How can a small helical protein grip a surface made largely of short, greasy side chains and edged with polar and charged groups? Nonpolar atoms must fit closely to exclude water, while any polar group that gives up its water needs a partner in return. That was the problem posed by this site on a ubiquinol-cytochrome C chaperone family protein from Henriciella.

The target sequence was: MAWLKRILFPERHERTKAARKIFSAIVAQSRQPQLYAEVGLPDTLEGRFHAIALYAALVFPRLESAGATGKNISHELNRYIFDSFDSALRETGVGDASIARKVRKMGETFAGIGNAVQVALREDDPVSAISNVLERNAITDSHGSTQLSKALIVDAAVLSGVADDDLLAGETGWQAHG

The starting design, a 63-residue minibinder, was: SKELISLLKEFISLAEQVIPKAIFVLKNKGSENDEQYNNELQPLVNQRQAVFDQIEEYIKEHQ

A model of the two together, with the target as the first chain:
């Protein structure tokens, strides 16, 4: 009974709502036409997966810095992301027997890219550091890597300026158009 | 065309302003001036996006 859970567990309902809003913002950023037209991300399942991973990499540490509520929203957000990987694989015709293995592999790649981006953002020259991450992981070529690196830095800066209470309500400050 | 070139020049000018300010915001998070720096960054980000949208619309309508 969804309405009964809202009455009994209002904090849990608000966290689920915030996680959904943040997931939608990540998806909207990852679908910006500029990423595919100007930066040169391939307009494929893999290219879209990489874009989601990059924008999620910006959001998770910001959520983790917003106390226990932020950490709980981060957990819910992670579930939304992996559910979307599962759904995308099933739509391409991947059989039930291989879904779990393929989602696990996507998760390992997701975590590796996420960690590398987070480390690179803290470097003295984050444009160059993030560009190297993008090229190392074959996400972009050398032409597109600088442009995507700059886009990620701007979006990270915007996100850092969002107040904790607004973030915990699901606001990222991003104005992507889907 | 002359209109498209003007938009491209404006976009490049805004990008040159936004990137160093974004890096500055990230490196100076937690300072007493955080709110001021974010208030200076956000309008430039919005304006750059608006110019980009105009470029896309121009190209769509004229080509």
């Amino acid at each position: 009974m969804a309405w009964l859970k809202r009455i009994l567990f209002p904090e849990r309902h608000e966290r689920t709502k915030a996680a959904r809003k943040i997931f939608s913002a990540i998806v909207a950023q990852s679908r910006q036409p500029q990423l595919y037209a100007e930066v040169g991300l391939p307009d494929t399942l893999e290219g879209r997966f990489h874009a989601i991973a990059l924008y999620a990499a910006l959001v998770f540490p910001r959520l983790e810095s917003a106390g226990a509520t932020g950490k709980n929203i981060s957990h819910e957000l992670n579930r939304y992301i992996f559910d979307s990987f599962d759904s995308a694989l099933r739509e391409t015709g991947v059989g039930d027997a291989s879904i779990a293995r393929k989602v696990r592999k996507m998760g390992e790649t997701f975590a590796g890219i996420g960690n590398a981006v987070q480390v690179a953002l803290r470097e003295d020259d984050p444009v160059s550091a993030i560009s190297n991450v993008l090229e190392r992981n074959a996400i972009t070529d050398s032409h597109g890597s600088t442009q995507l690196s700059k886009a990620l830095i701007v979006d990270a800066a915007v996100l850092s300026g969002v107040a904790d209470d607004d973030l915990l309500a699901g606001e990222t400050g991003w104005q992507a158009h889907g | 065309s002359k209109e498209l070139i003007s938009l491209l020049k404006e976009f490049i000018s805004l990008a040159e302003q936004v990137i160093p300010k974004a890096i500055f915001v990230l490196k100076n998070k937690g300072s007493e001036n955080d709110e001021q720096y974010n208030n200076e960054l956000q309008p430039l980000v919005n304006q750059r996006q608006a110019v980009f949208d105009q470029i896309e619309e121009y190209i769509k309508e004229h080509q």

All structures here were computed rather than measured, and each change in binding reflects how a structure prediction model judged that variant's interface.

At the start, the binder's first helix laid V18, I19, A22, V25 and L26 along a helical stretch of the target from K150 to A157, while its I23 and K27 reached target P126 and D124. Binder K29, in the following loop, touched target S160. From the second helix, N38, L41, V45 and F52 met target G161, A157, V154 and V158, and Q34, respectively. Each step changed the best design so far, and the changes named below are all in the binder.

In the V25A/L26I variant, the predicted interaction with the target was weakened. In the first helix, V25 had rested on target A157, and L26 on I153, A156 and A157. Afterwards the model could not place the binder with confidence. Alanine shortens the reach of one position and isoleucine moves the branch of the other toward the backbone, so either could have spoiled the fit. The pair was dropped.

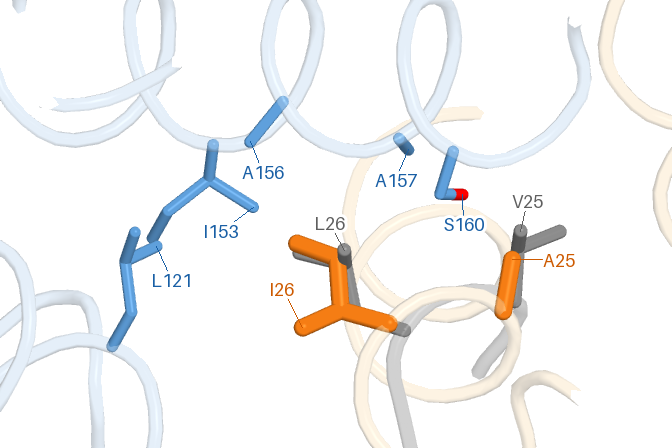
V25A/L26I near target I153, A156 and A157, with old side chains in gray, new ones in orange and target residues in blue. Each close-up shows one of several predicted models, with close polar atoms joined by dashes; a bond that most other predictions lack is treated as absent in the text.

R48P gave a binder predicted to be looser than the best design so far. R48, in the second helix, had only grazed target V154, yet the variant had no dependable docked position. Proline lacks the backbone NH that a helix uses for hydrogen bonding, so damage to the helix seemed likelier than loss of an important contact. R48 stayed.

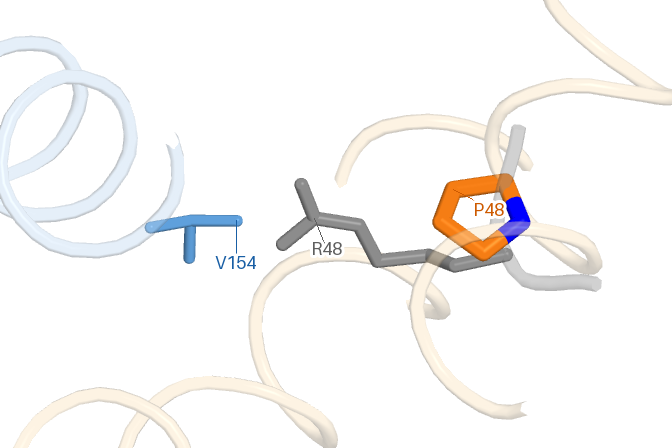
R48P beside target V154.

After Q49R, the binder was expected to hold the target about as tightly as before. Q49, in the second helix, had made no lasting contact. The longer arginine lay against target Q175 and H177 and hydrogen bonded to H177, which binder F52 now also touched. These additions may have merely replaced good interactions with water, and the change was not kept.

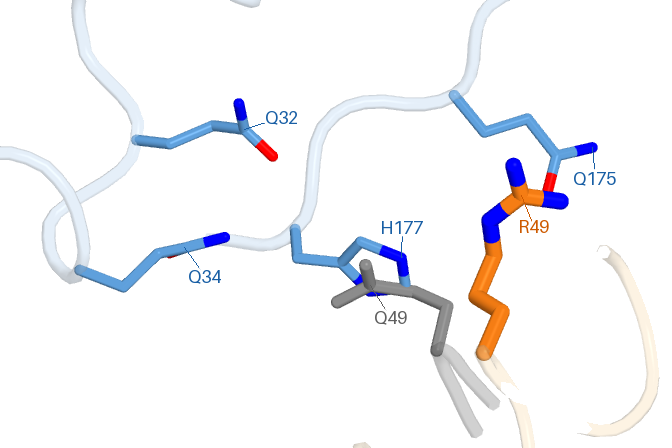
Q49R with target Q32, Q34, Q175 and H177.

For Q42E, computed binding was steady. Q42, also in the second helix, had brushed target V158, G173 and Q175, whereas glutamate made no persistent contact. The position apparently contributed little and could accept a negative charge. With nothing gained, the starting design remained the best so far.

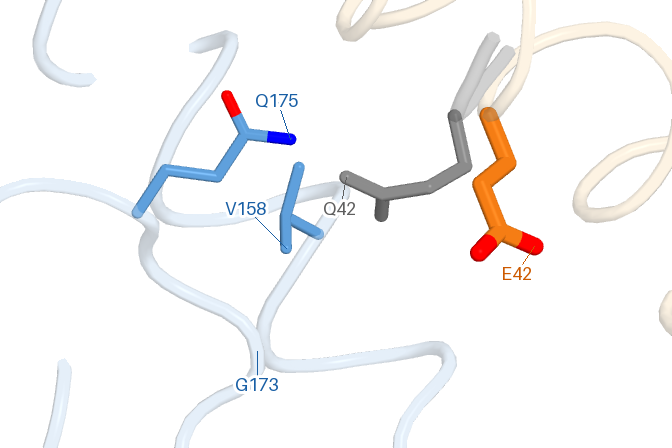
Q42E near target V158, G173 and Q175.

Predicted affinity for the F52R variant went up. F52 had leaned from the second helix onto target Q34. Arginine preserved that contact and added a salt bridge to target E38, even as binder E56 came close to the same negative charge. A long, positive side chain probably suited this polar, acidic patch better than an aromatic ring did. F52R was carried forward.

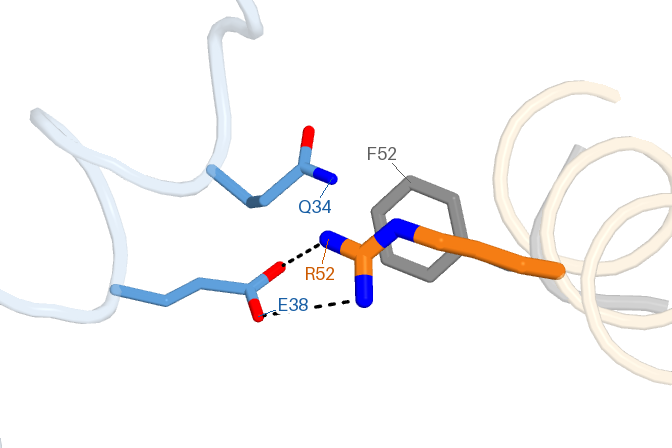
F52R with target Q34 and E38.

With A22K/N46D, the modelled interaction was greatly weakened, and no reliable arrangement of the complex emerged. A22 had nestled against target I153 and V154, where a long, charged lysine would plausibly be both crowded and starved of water. N46, in the second helix, had hydrogen bonded to target Q175, and aspartate would lack its amide donor. Either change could have been responsible, and both were discarded.

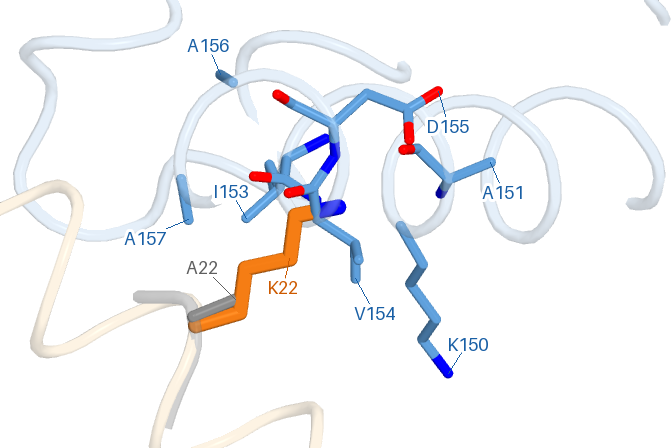
A22K, with the variant laid onto the earlier design's pose, near target K150, I153, V154 and A157.

K29Y was predicted to make a looser binder than the best design so far. Both the lysine and the tyrosine at this loop position rested against target S160, so the contacts did not explain the loss. The lysine was retained.

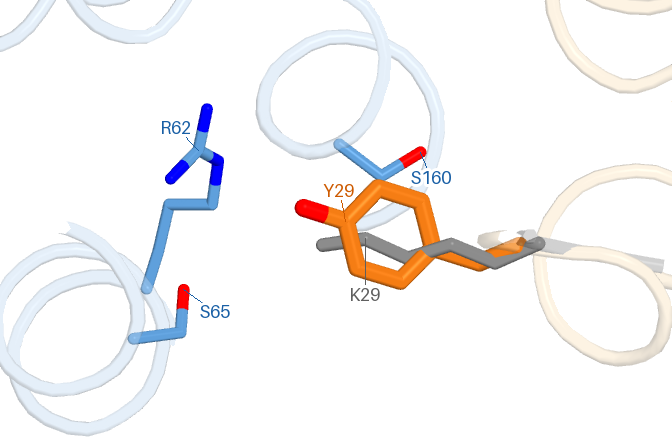
K29Y with target R62, S65 and S160.

After R52P, the binder was expected to hold on more loosely. Proline gave up the packing against target Q34 and the salt bridge to target E38. Binder E56 no longer sat near that glutamate, but any relief from repulsion was evidently too small to compensate. The loss was consistent with a useful charge pair, although proline may also have disturbed the helix. R52 stayed.

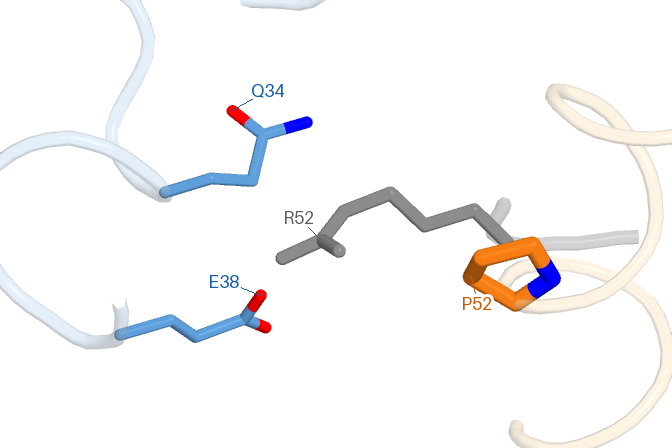
R52P with target Q34 and E38.

For N38Q/Q49R, computed binding was higher. Binder N38 had simply lain against target G161. Glutamine, longer by a methylene, kept that contact and formed hydrogen bonds to target S160 and the backbone of A157. Position 49, which by now touched target H177, lay against Q175 instead as arginine. Since Q49R alone had made no clear difference earlier, the glutamine was the likelier source of the gain, though it was not tested alone. Both changes were carried forward.

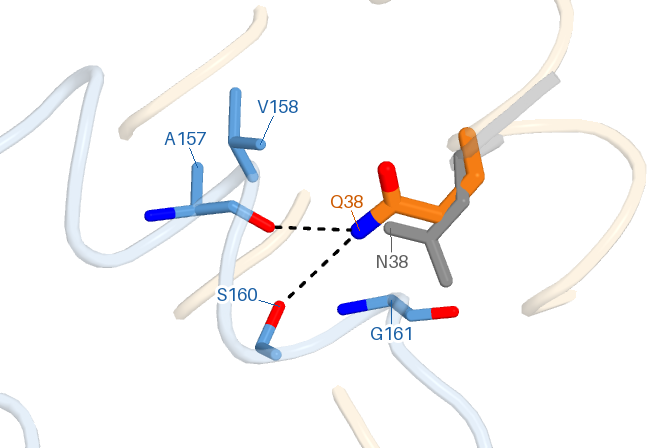
N38Q with target A157, V158, S160 and G161.

Predicted affinity for the I19F variant went down. I19, in the first helix, had packed against target K150, and phenylalanine reached V127 and I153 as well. Binder I23 also gained contact with I153, but A22 lost it, and binder K27 stopped packing against target D124. The ring may have won its own contacts by unseating its neighbours, a reminder to judge a larger side chain by the whole interface. I19 was retained.

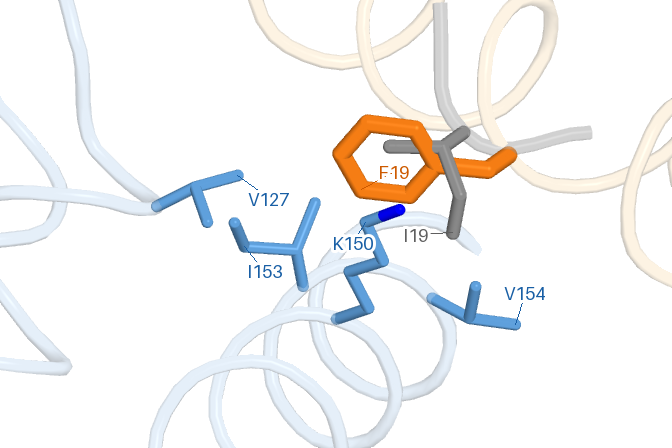
I19F with target V127, K150, I153 and V154.

In the A22I/K27M variant, the predicted interaction was sharply weakened, leaving the binder's placement uncertain. Isoleucine added branched bulk where A22 had fitted against target I153 and V154. Methionine removed the amino group with which K27 could hydrogen bond to the backbone of target D124. Both large replacements of A22 had now fared badly, suggesting a tight space, but each had come with another change that could share the blame. Neither change was kept.

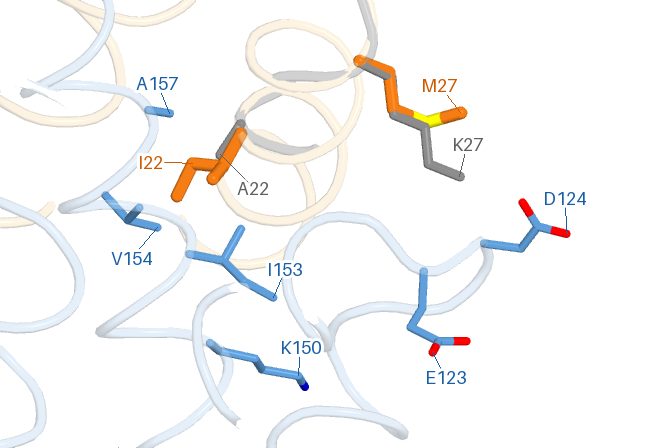
A22I/K27M, with the variant laid onto the earlier design's pose, near target D124, I153 and V154.

L26F/V45T gave a binder predicted to be far looser than the best design so far. L26 had covered target A156 and A157, whereas phenylalanine touched L121 and A156. V45, in the second helix, had packed on target V158, but the more polar threonine only skimmed V154. The binder shifted on the target, and A157 lost both its backbone hydrogen bond from binder Q38 and its contact with binder L41. The bulky ring, the new hydroxyl or both may have pushed things out of register. The pair was set aside.

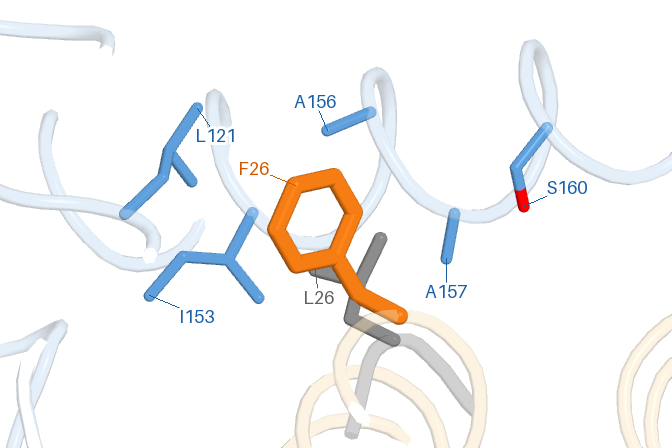
L26F with target L121, I153, A156, A157 and S160.

After Q38L, the binder was expected to hold the target much more loosely. Leucine still lay against target G161, but could not make the glutamine's hydrogen bonds to S160 and the backbone of A157. Because this was a lone change between side chains of similar size, it was good evidence that the amide mattered and that covering the surface was not enough. The glutamine stayed.

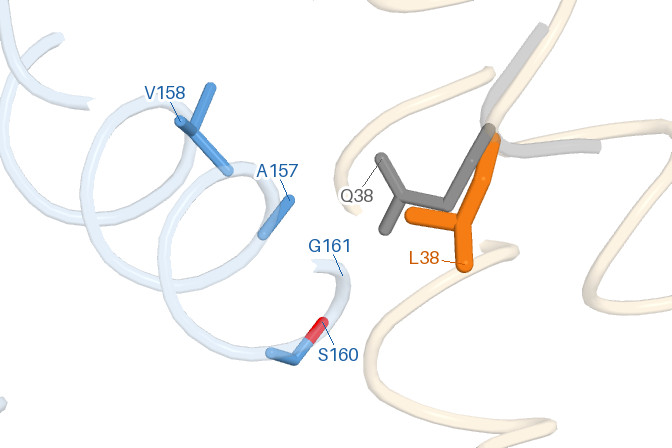
Q38L with target A157, V158, S160 and G161.

For K29A/R52L, computed binding was much lower. K29 had by now been hydrogen bonding to the backbone of target S160 as well as packing against it, and R52 had engaged target Q34 and E38. Neither alanine nor leucine maintained a contact. Polar attachments in separate parts of the interface had thus gone together, and their shares of the loss could not be separated. Both original residues were kept.

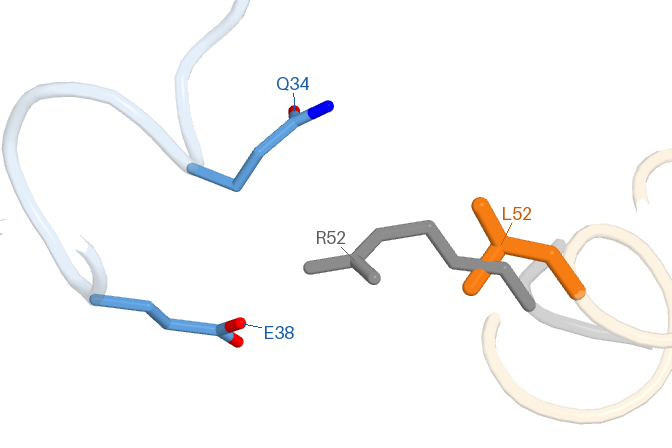
R52L with target Q34 and E38.

Predicted affinity for the L41R variant fell steeply. L41 had extended from the second helix onto target A157, alongside V25 and L26 from the first. With arginine there, the model found no convincing way to dock the binder. The change probably forced a large, charged group into a nonpolar cluster with no acidic partner, and it was dropped.

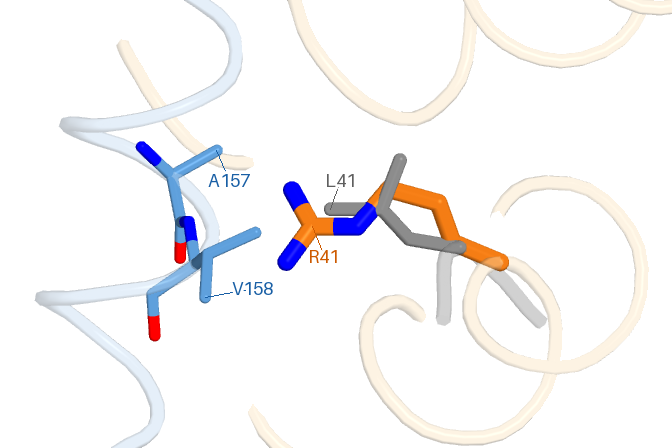
L41R, with the variant laid onto the earlier design's pose, near target A157 and V158.

In the P20A variant, the modelled interaction was strengthened. Neither proline nor alanine at this position in the first helix had a lasting contact with the target. Neighbouring I19, however, gained contacts with target V127 and I153, and binder R49 hydrogen bonded to target Q175, while binder V45 lost touch with V158. Restoring a backbone NH may have let the helix settle, allowing isoleucine to reach the residues that phenylalanine had reached, without the extra bulk. P20A was kept.

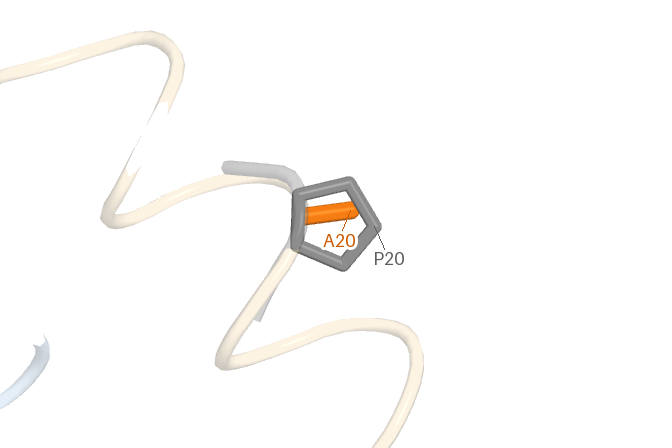
P20A, with no target residue close enough to be drawn.

The best design overall therefore carried P20A/N38Q/Q49R/F52R. It had a confidently modelled interface and was predicted to bind far better than the starting design.

Its sequence was: SKELISLLKEFISLAEQVIAKAIFVLKNKGSENDEQYQNELQPLVNQRRAVRDQIEEYIKEHQ

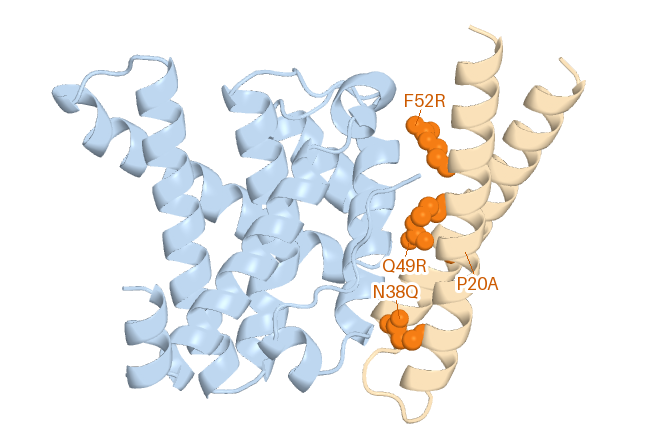
The whole final complex, with the target in pale blue, the binder in pale orange and side chains that differ from the start as orange spheres.

Taken together, the predictions favored a closely fitted nonpolar centre. Binder V18, I19, A22, V25, L26 and L41 covered the target's helical face around I153, V154, A156 and A157, with I23 on target P126. Isoleucine was preferred to phenylalanine at 19, and leucine to arginine at 41. A small residue at 22 and the original valine and leucine at 25 and 26 looked safest, though that evidence came from paired changes.

Around this centre, the predictions favored polar side chains long enough to reach specific partners: glutamine at binder position 38 for target S160 and the A157 backbone, and arginine at 52 for target E38. Lysines at 27 and 29 met the backbone of target D124 and S160, though the value of those bonds was not isolated. Arginine at 49 reached target Q175 without a demonstrated benefit of its own. The things to avoid were extra bulk or charge in the nonpolar centre, greasy replacements for the polar anchors, and proline within the helices, even at positions that did not touch the target.